Side-chain swaps at the interface of an antibody Fv and a bacterial nucleotidyltransferase

The target was a nucleotidyltransferase from unclassified Eubacteriales, or possibly one domain of it.

Target sequence: MRVEIIIGGGVESMADGVIELIVTIVEDYAREIRKRENEVAGIYLYGSYAKGVSSSDSDIDVAIVIDRKEVDVFDEQLKYMRYRRKIDTRIEPHIFIKDELSSDIFWGSIKNQLIKIA

Starting Fv: VH: QVQLVQSGAEVKKPGSSVKVSCKASGGSIKHHLISWVRQAPGQGLEWMGGIIPVSGTANYAQKFQGRVTITADESTSTAYMELSSLRSEDTAVYYCARDFGEGRFWYGLPIGGFDIWGQGTTVTVSS VL: QSALTQPASVSASPGQSITISCTGTSSDIGRYGSVSWYQQHPGKAPKLLIFDDFLPGSGVSHRFSGSKSGNTASLTISGLQAEDEADYYCSSSTRRPFTVFGTGTKVTVL

Predicted structure:
């Protein structure tokens, strides 16, 4: 489906505008994380928005790869949920440990859809 | 498992053209970047260009702009690379490679890497 | 477009660790370049080891790890084994799909 723009009669996909807005939101989230955390190896968008199949009610799925060996994933999850507070409450952080990625089944299922944020 | 099978070896004269095919089986390449990478004897890898089949458009390395044409046929799951005005320095093994990232268009293309490679096609250009 | 610079060769004994460097400019690598690493055995197509600087490819041993600092990326192979003897290439992309490969490094297991 296409959305026409008056200027020059050009046509753009509606998915283009949505993904750009979501990327901007996640960039803001990443900046908040980087202010407070120095052991984050990477921050990525995945899920329905990354795949272009989202609705307005979809979560904004964010993968956060931590470069630290001993991590309580539950406590980290709570911390990263607090960081989204003034940014967008649709953000759903998912914590990954860098040294465990090769054996992480869920990581394996999402790694072909990752959009790099930071 | 996705496999990429390329057309057979070619011997060409300078000034001619070659068209190499890359057929996928065991999965779709429709939403994947399919790239062409060459390797001259004893040399390193060199990216030539690529296509996302569903987009119908290709991007080329500046070195090859004007001499290379990359296309795809979704109905046969086949990508093609045609290199024209061949010279002896075009003698190389030509690989097609699939990037595992899935995207419909060039914008918002996910990060990826070339996880599936064809077996390579040797093109020899001699006078 | 200049190739990324790698050492021509590196050698070590079984069980040791080696590090292969991959150096470009800030426009080739830097903060925004997405670096991948490939292994190529003689007569074979390359195999993806690492993507996006440090992320492991599917089924790739934990012995392979990647990192990036400034304009230099590094591949580390720990616990070197005979089958690791191969050519290794880095690549970088600052804007998809455009890709620049490194010059390649021959790894010899002594």

The site initially comprised a largely hydrophobic patch around target A41, Y44, V65, L101 and W107, and the neighbouring stretch from K111 to K116. Light CDR-L2 covered the patch and formed salt bridges with K116, while heavy CDR-H3 made backbone hydrogen bonds to N112 and L114. Binder residues are marked heavy or light, unmarked residues belong to the target, and numbering runs sequentially along each chain. All structures and outcomes were computed predictions, untested by experiment.

1. When heavy F100→N / light P97→R was introduced, predicted binding held steady. Heavy F100 had rested against target N112, which the smaller asparagine only grazed in a shifted pose. Light position 97 made no lasting contact either way. The aromatic ring therefore seemed dispensable, and the starting design remained the parent, the best design so far.

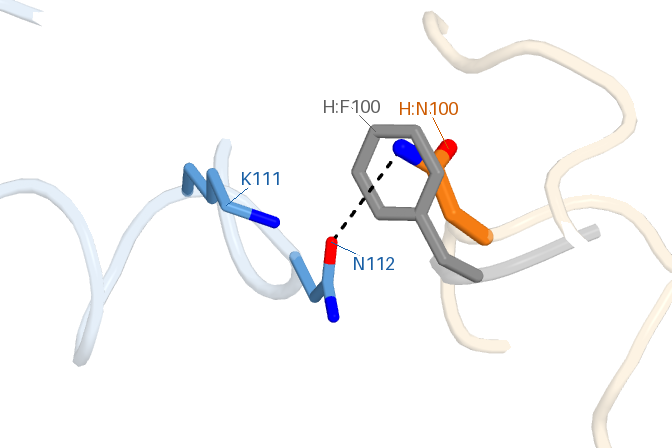
Heavy F100→N beside target K111 and N112, with the old side chain gray, the new one orange and target residues blue. In every panel, a dashed line is a polar contact in that particular model; the text counts only contacts that most of the models share.

2. Here heavy F100→N / F105→Y / G108→Y raised predicted binding. The pose moved, and heavy N100 hydrogen-bonded to target N112. Heavy Y105 lay against A15, I19 and G52, where phenylalanine had found no stable partner, and heavy Y108 covered I19 and V23, whereas glycine had only brushed I115. Burial of this hydrophobic helix face probably helped, although no swap was isolated. The candidate became the parent with all three.

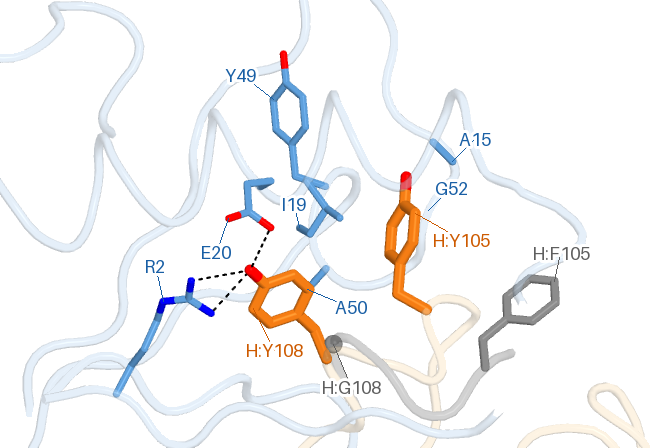
Heavy F105→Y / G108→Y near target A15, I19 and G52, with the old binder laid onto the new pose.

3. Heavy N100→I / Y105→F, when placed in the parent, left modelled binding about where it was. The isoleucine leaned on target K111 and bonded to N112 through its backbone, while the phenylalanine kept I19 and G52 but released A15. Heavy I111 also lost its backbone bond to L114. Neither polar side-chain group appeared essential, but the parent was retained.

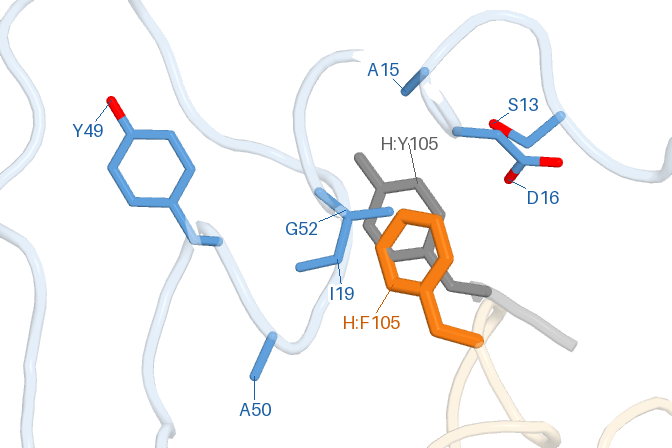
Heavy Y105→F among target A15, D16, I19 and G52.

4. With heavy Y105→L / heavy W106→A / light D52→W, predicted binding became far looser. In the parent, heavy Y105 had covered target A15, I19 and G52, heavy W106 had skimmed I5, and light D52 had joined a hydrogen bond to Y44 with a salt bridge to K116. Tryptophan cannot supply that charge pairing, but no reliable pose emerged to show which loss mattered.

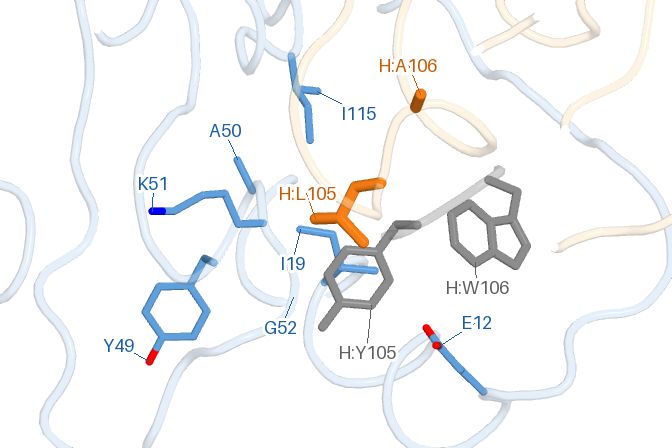
Heavy Y105→L / W106→A near target I19, G52 and I115, with the candidate laid onto the parent's pose.

5. Here heavy I52→D / heavy Y108→R / light P56→E sharply lowered expected binding, and the Fv could not be placed with confidence. Heavy I52 had lacked a steady partner, but heavy Y108 had rested on target I19 and V23, and light P56 on L101 and S102. Putting charges against these mostly nonpolar surfaces plausibly carried a desolvation cost.

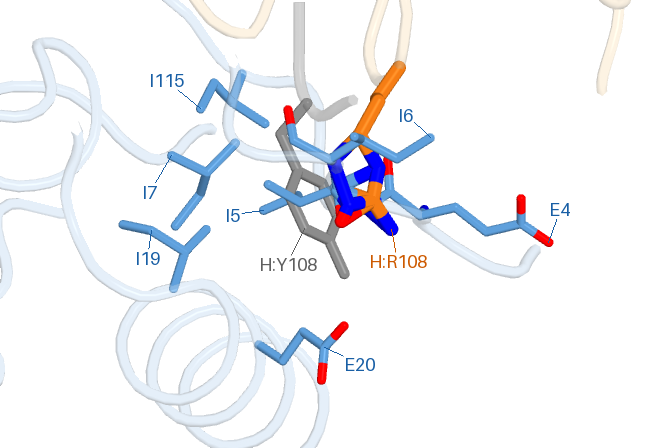
Heavy Y108→R near target I5, I19, E20 and I115.

6. Heavy Y107→L / heavy Y108→L / light P56→G, placed in the parent, shifted predicted binding unfavorably. Heavy position 107 exchanged a hydrogen bond to target D16 for contact with I19, and heavy position 108 moved from I19 and V23 to I115. Light G56 lost the proline's hold on L101 and S102. Smaller side chains and a more flexible CDR-L2 may both have contributed.

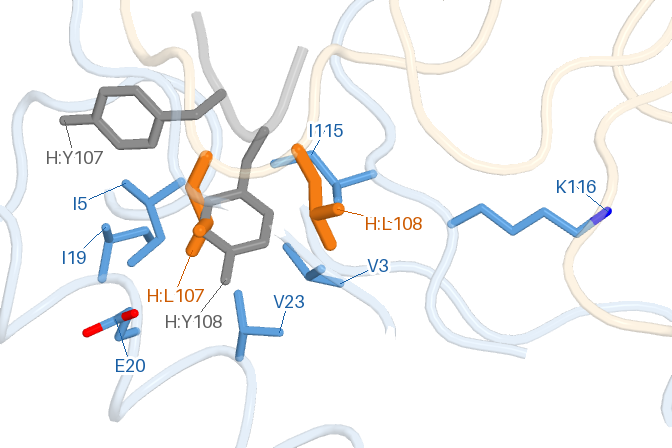
Heavy Y107→L / Y108→L near target I19, V23 and I115.

7. Introducing heavy I52→N / I111→L gave looser modelled binding. Heavy N52 merely brushed target I7. Heavy I111 had fitted among Y44, L114 and K116, whereas leucine touched only L114 and lacked the backbone bond to it. Since candidate 3 had lost that bond without penalty, the shape of the β-branched isoleucine may have mattered more, though the two swaps were not separated.

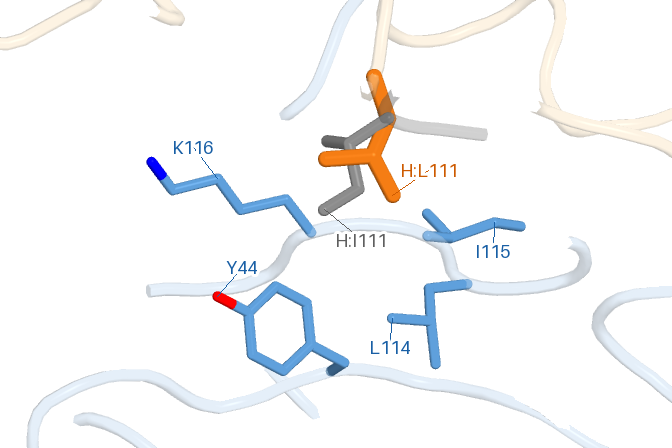
Heavy I111→L beside target Y44, L114 and K116.

8. Here light D53→E / R95→L greatly lowered predicted binding and left no trustworthy pose. Light D53 had only just reached target K116, and light R95 had made no persistent contact, so the contacts did not explain so large a loss.

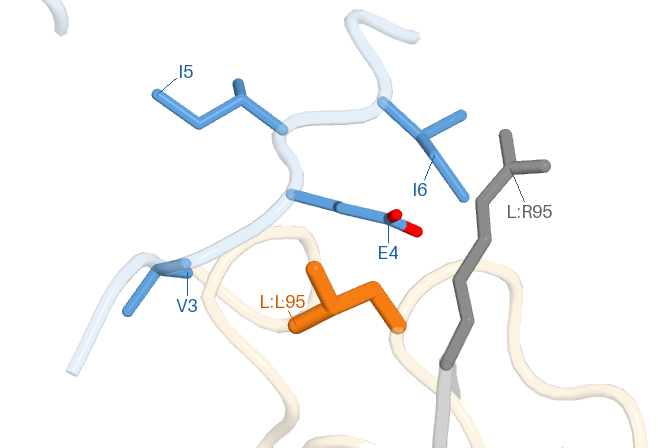
Light R95→L near target V3, E4, I5 and I6.

9. Heavy N59→E / light D52→P, set into the parent, shifted computed binding very unfavorably, and no dependable pose was found. Heavy N59 had no regular partner, whereas proline at light position 52 removed the carboxylate that engaged target Y44 and K116 and could also have distorted the loop. Together with candidate 4, this suggested an anchoring role for light D52, although it was never changed alone.

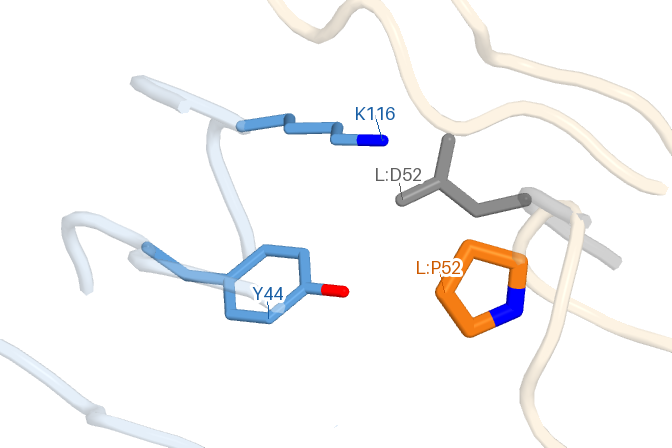
Light D52→P beside target Y44 and K116.

10. When heavy N100→Y / light R95→K was introduced, predicted binding loosened. The tyrosine stayed against target N112 without the asparagine's hydrogen bond, while light K95 gained a salt bridge to E4. That hydrogen bond was an incomplete explanation, because phenylalanine and isoleucine had fared about as well as asparagine in earlier comparisons. Candidate 2 remained the parent.

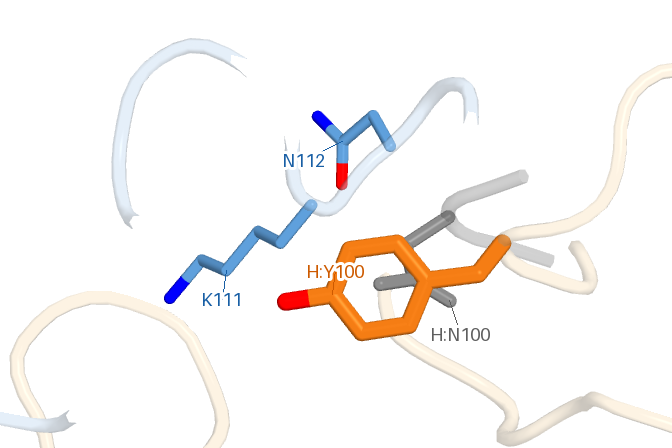
Heavy N100→Y beside target K111 and N112.

11. Here heavy S55→Y / light R31→D / light P97→R raised modelled binding. None of the original residues had engaged the target steadily. Heavy Y55 now grazed G9 and V11, light D31 grazed R2, and light R97 remained free. In the shifted pose, heavy Y105 met A50 and hydrogen-bonded to the backbones of Y49 and G52, so the benefit may have been indirect. All three swaps passed into the new parent.

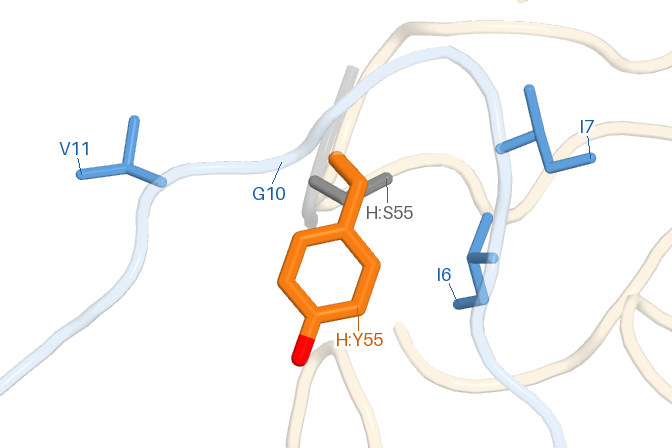
Heavy S55→Y near target I6, I7, G10 and V11.

12. Heavy P110→I / light R96→V, placed in this parent, left predicted binding essentially unchanged. Where proline had touched target Q113, heavy I110 contacted Y44, L114 and K116 and bonded to the L114 backbone. Light V96 gave up a backbone bond to E4, and heavy N100 and Y105 also lost hydrogen bonds. Gains and losses apparently cancelled, and neither swap was kept.

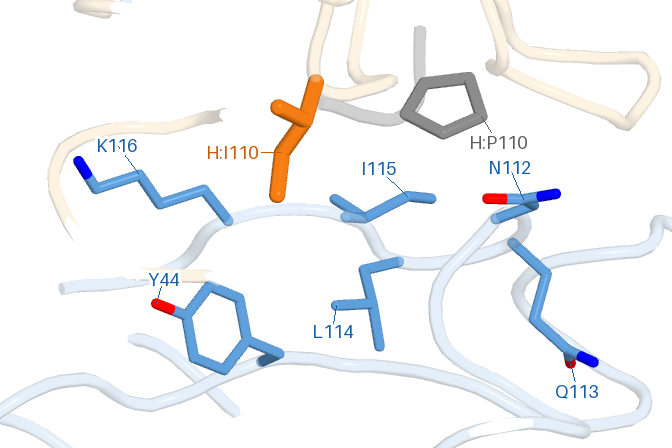
Heavy P110→I among target Y44, Q113, L114 and K116.

13. With heavy T57→R / N59→Y / N100→I, expected binding was much looser. Heavy position 57 lost a faint contact with target G9, heavy Y59 gained one with I6, and heavy I100 bonded to N112 through its backbone. Heavy Y105 also left A50. These small changes did not account for the drop, although the tolerance of isoleucine in candidate 3 cast some suspicion on the bulkier CDR-H2 pair.

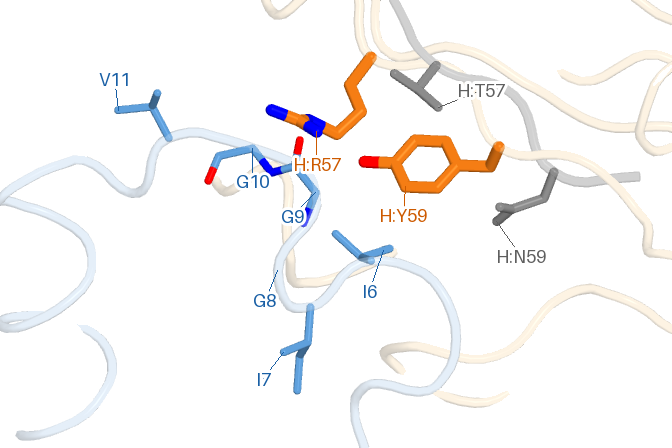
Heavy T57→R / N59→Y along target I6 to V11.

14. Here heavy L109→R / F114→I raised predicted binding. The leucine had made no stable contact, but heavy R109 formed a salt bridge with target E27, lay along I115 and hydrogen-bonded to the K116 backbone. Arginine's aliphatic stem and charged tip suit such a mixed surface. Heavy Y105 traded its bonds to Y49 and G52 for one to D16, and heavy Y55 reached M14. Heavy position 114 had no steady contact before or after, making arginine the likelier contributor, though an effect on loop shape remained possible. Both swaps were carried forward.

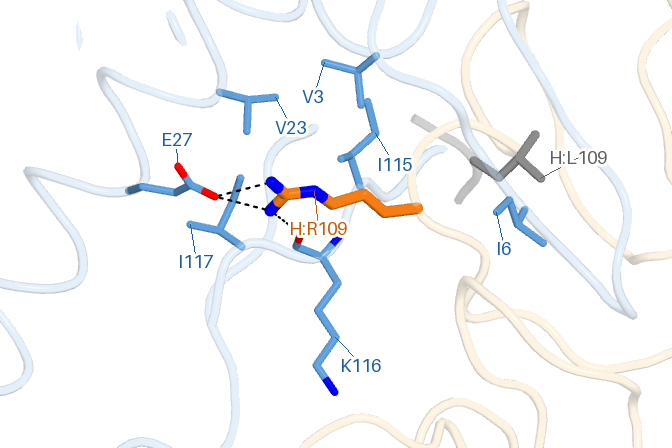
Heavy L109→R near target E27, I115 and K116.

15. Heavy L33→I / heavy Y108→W / light F54→W, placed in the parent, shifted modelled binding very unfavorably. Heavy position 33 remained unengaged. Heavy W108 lost the tyrosine's contacts with target V3, A15 and V23, while light W54 kept A41, V65, K98 and L101 but lost Y44. Heavy Y105 also came away from I19 and G52, suggesting that the larger rings had displaced the Fv.

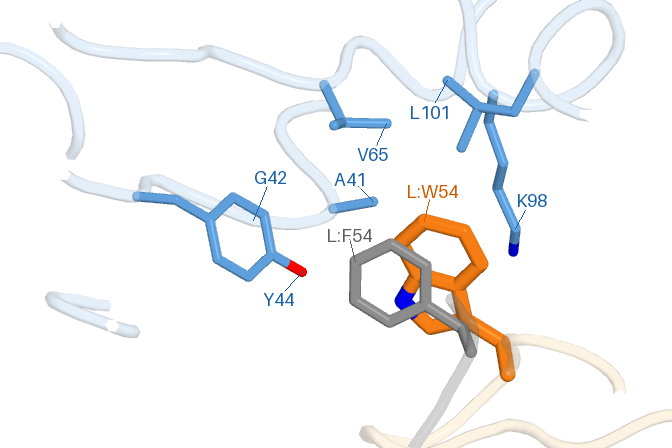
Light F54→W among target A41, Y44, V65, K98 and L101.

The best design was candidate 14, predicted to bind far better than the start and with a confidently modelled interface. It carried heavy S55→Y / F100→N / F105→Y / G108→Y / L109→R / F114→I and light R31→D / P97→R.

Final Fv: VH: QVQLVQSGAEVKKPGSSVKVSCKASGGSIKHHLISWVRQAPGQGLEWMGGIIPVYGTANYAQKFQGRVTITADESTSTAYMELSSLRSEDTAVYYCARDNGEGRYWYYRPIGGIDIWGQGTTVTVSS VL: QSALTQPASVSASPGQSITISCTGTSSDIGDYGSVSWYQQHPGKAPKLLIFDDFLPGSGVSHRFSGSKSGNTASLTISGLQAEDEADYYCSSSTRRRFTVFGTGTKVTVL

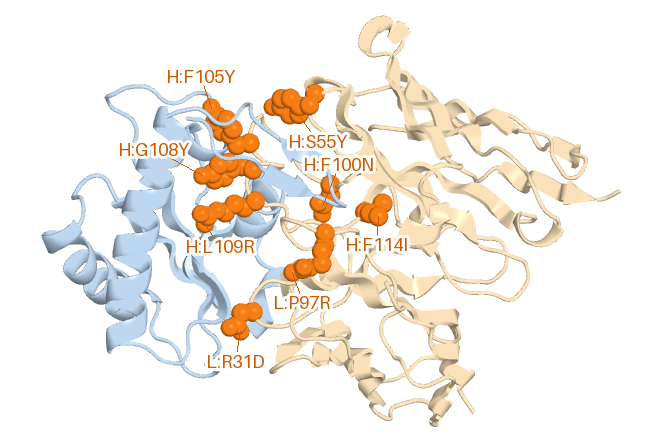
The whole final complex, with the target pale blue, the binder pale orange and side chains that differ from the start as orange spheres.

The predictions favored an intact CDR-L2, with acidic light D52 at target Y44 and K116 and nonpolar light F54, L55 and P56 over the hydrophobic patch. In CDR-H3 they favored an aromatic ring at heavy 105 against I19, tyrosine at heavy 108 against V23, arginine at heavy 109 reaching E27, and isoleucine at heavy 111 beside L114. Heavy N100 at N112 and heavy Y55 at E12 and M14 added supporting contacts. They disfavored candidates that replaced light D52 or P56, enlarged light F54, changed the branching of heavy I111, or made heavy Y108 charged, aliphatic or larger. Because every candidate combined swaps, these preferences at individual positions remained inferences.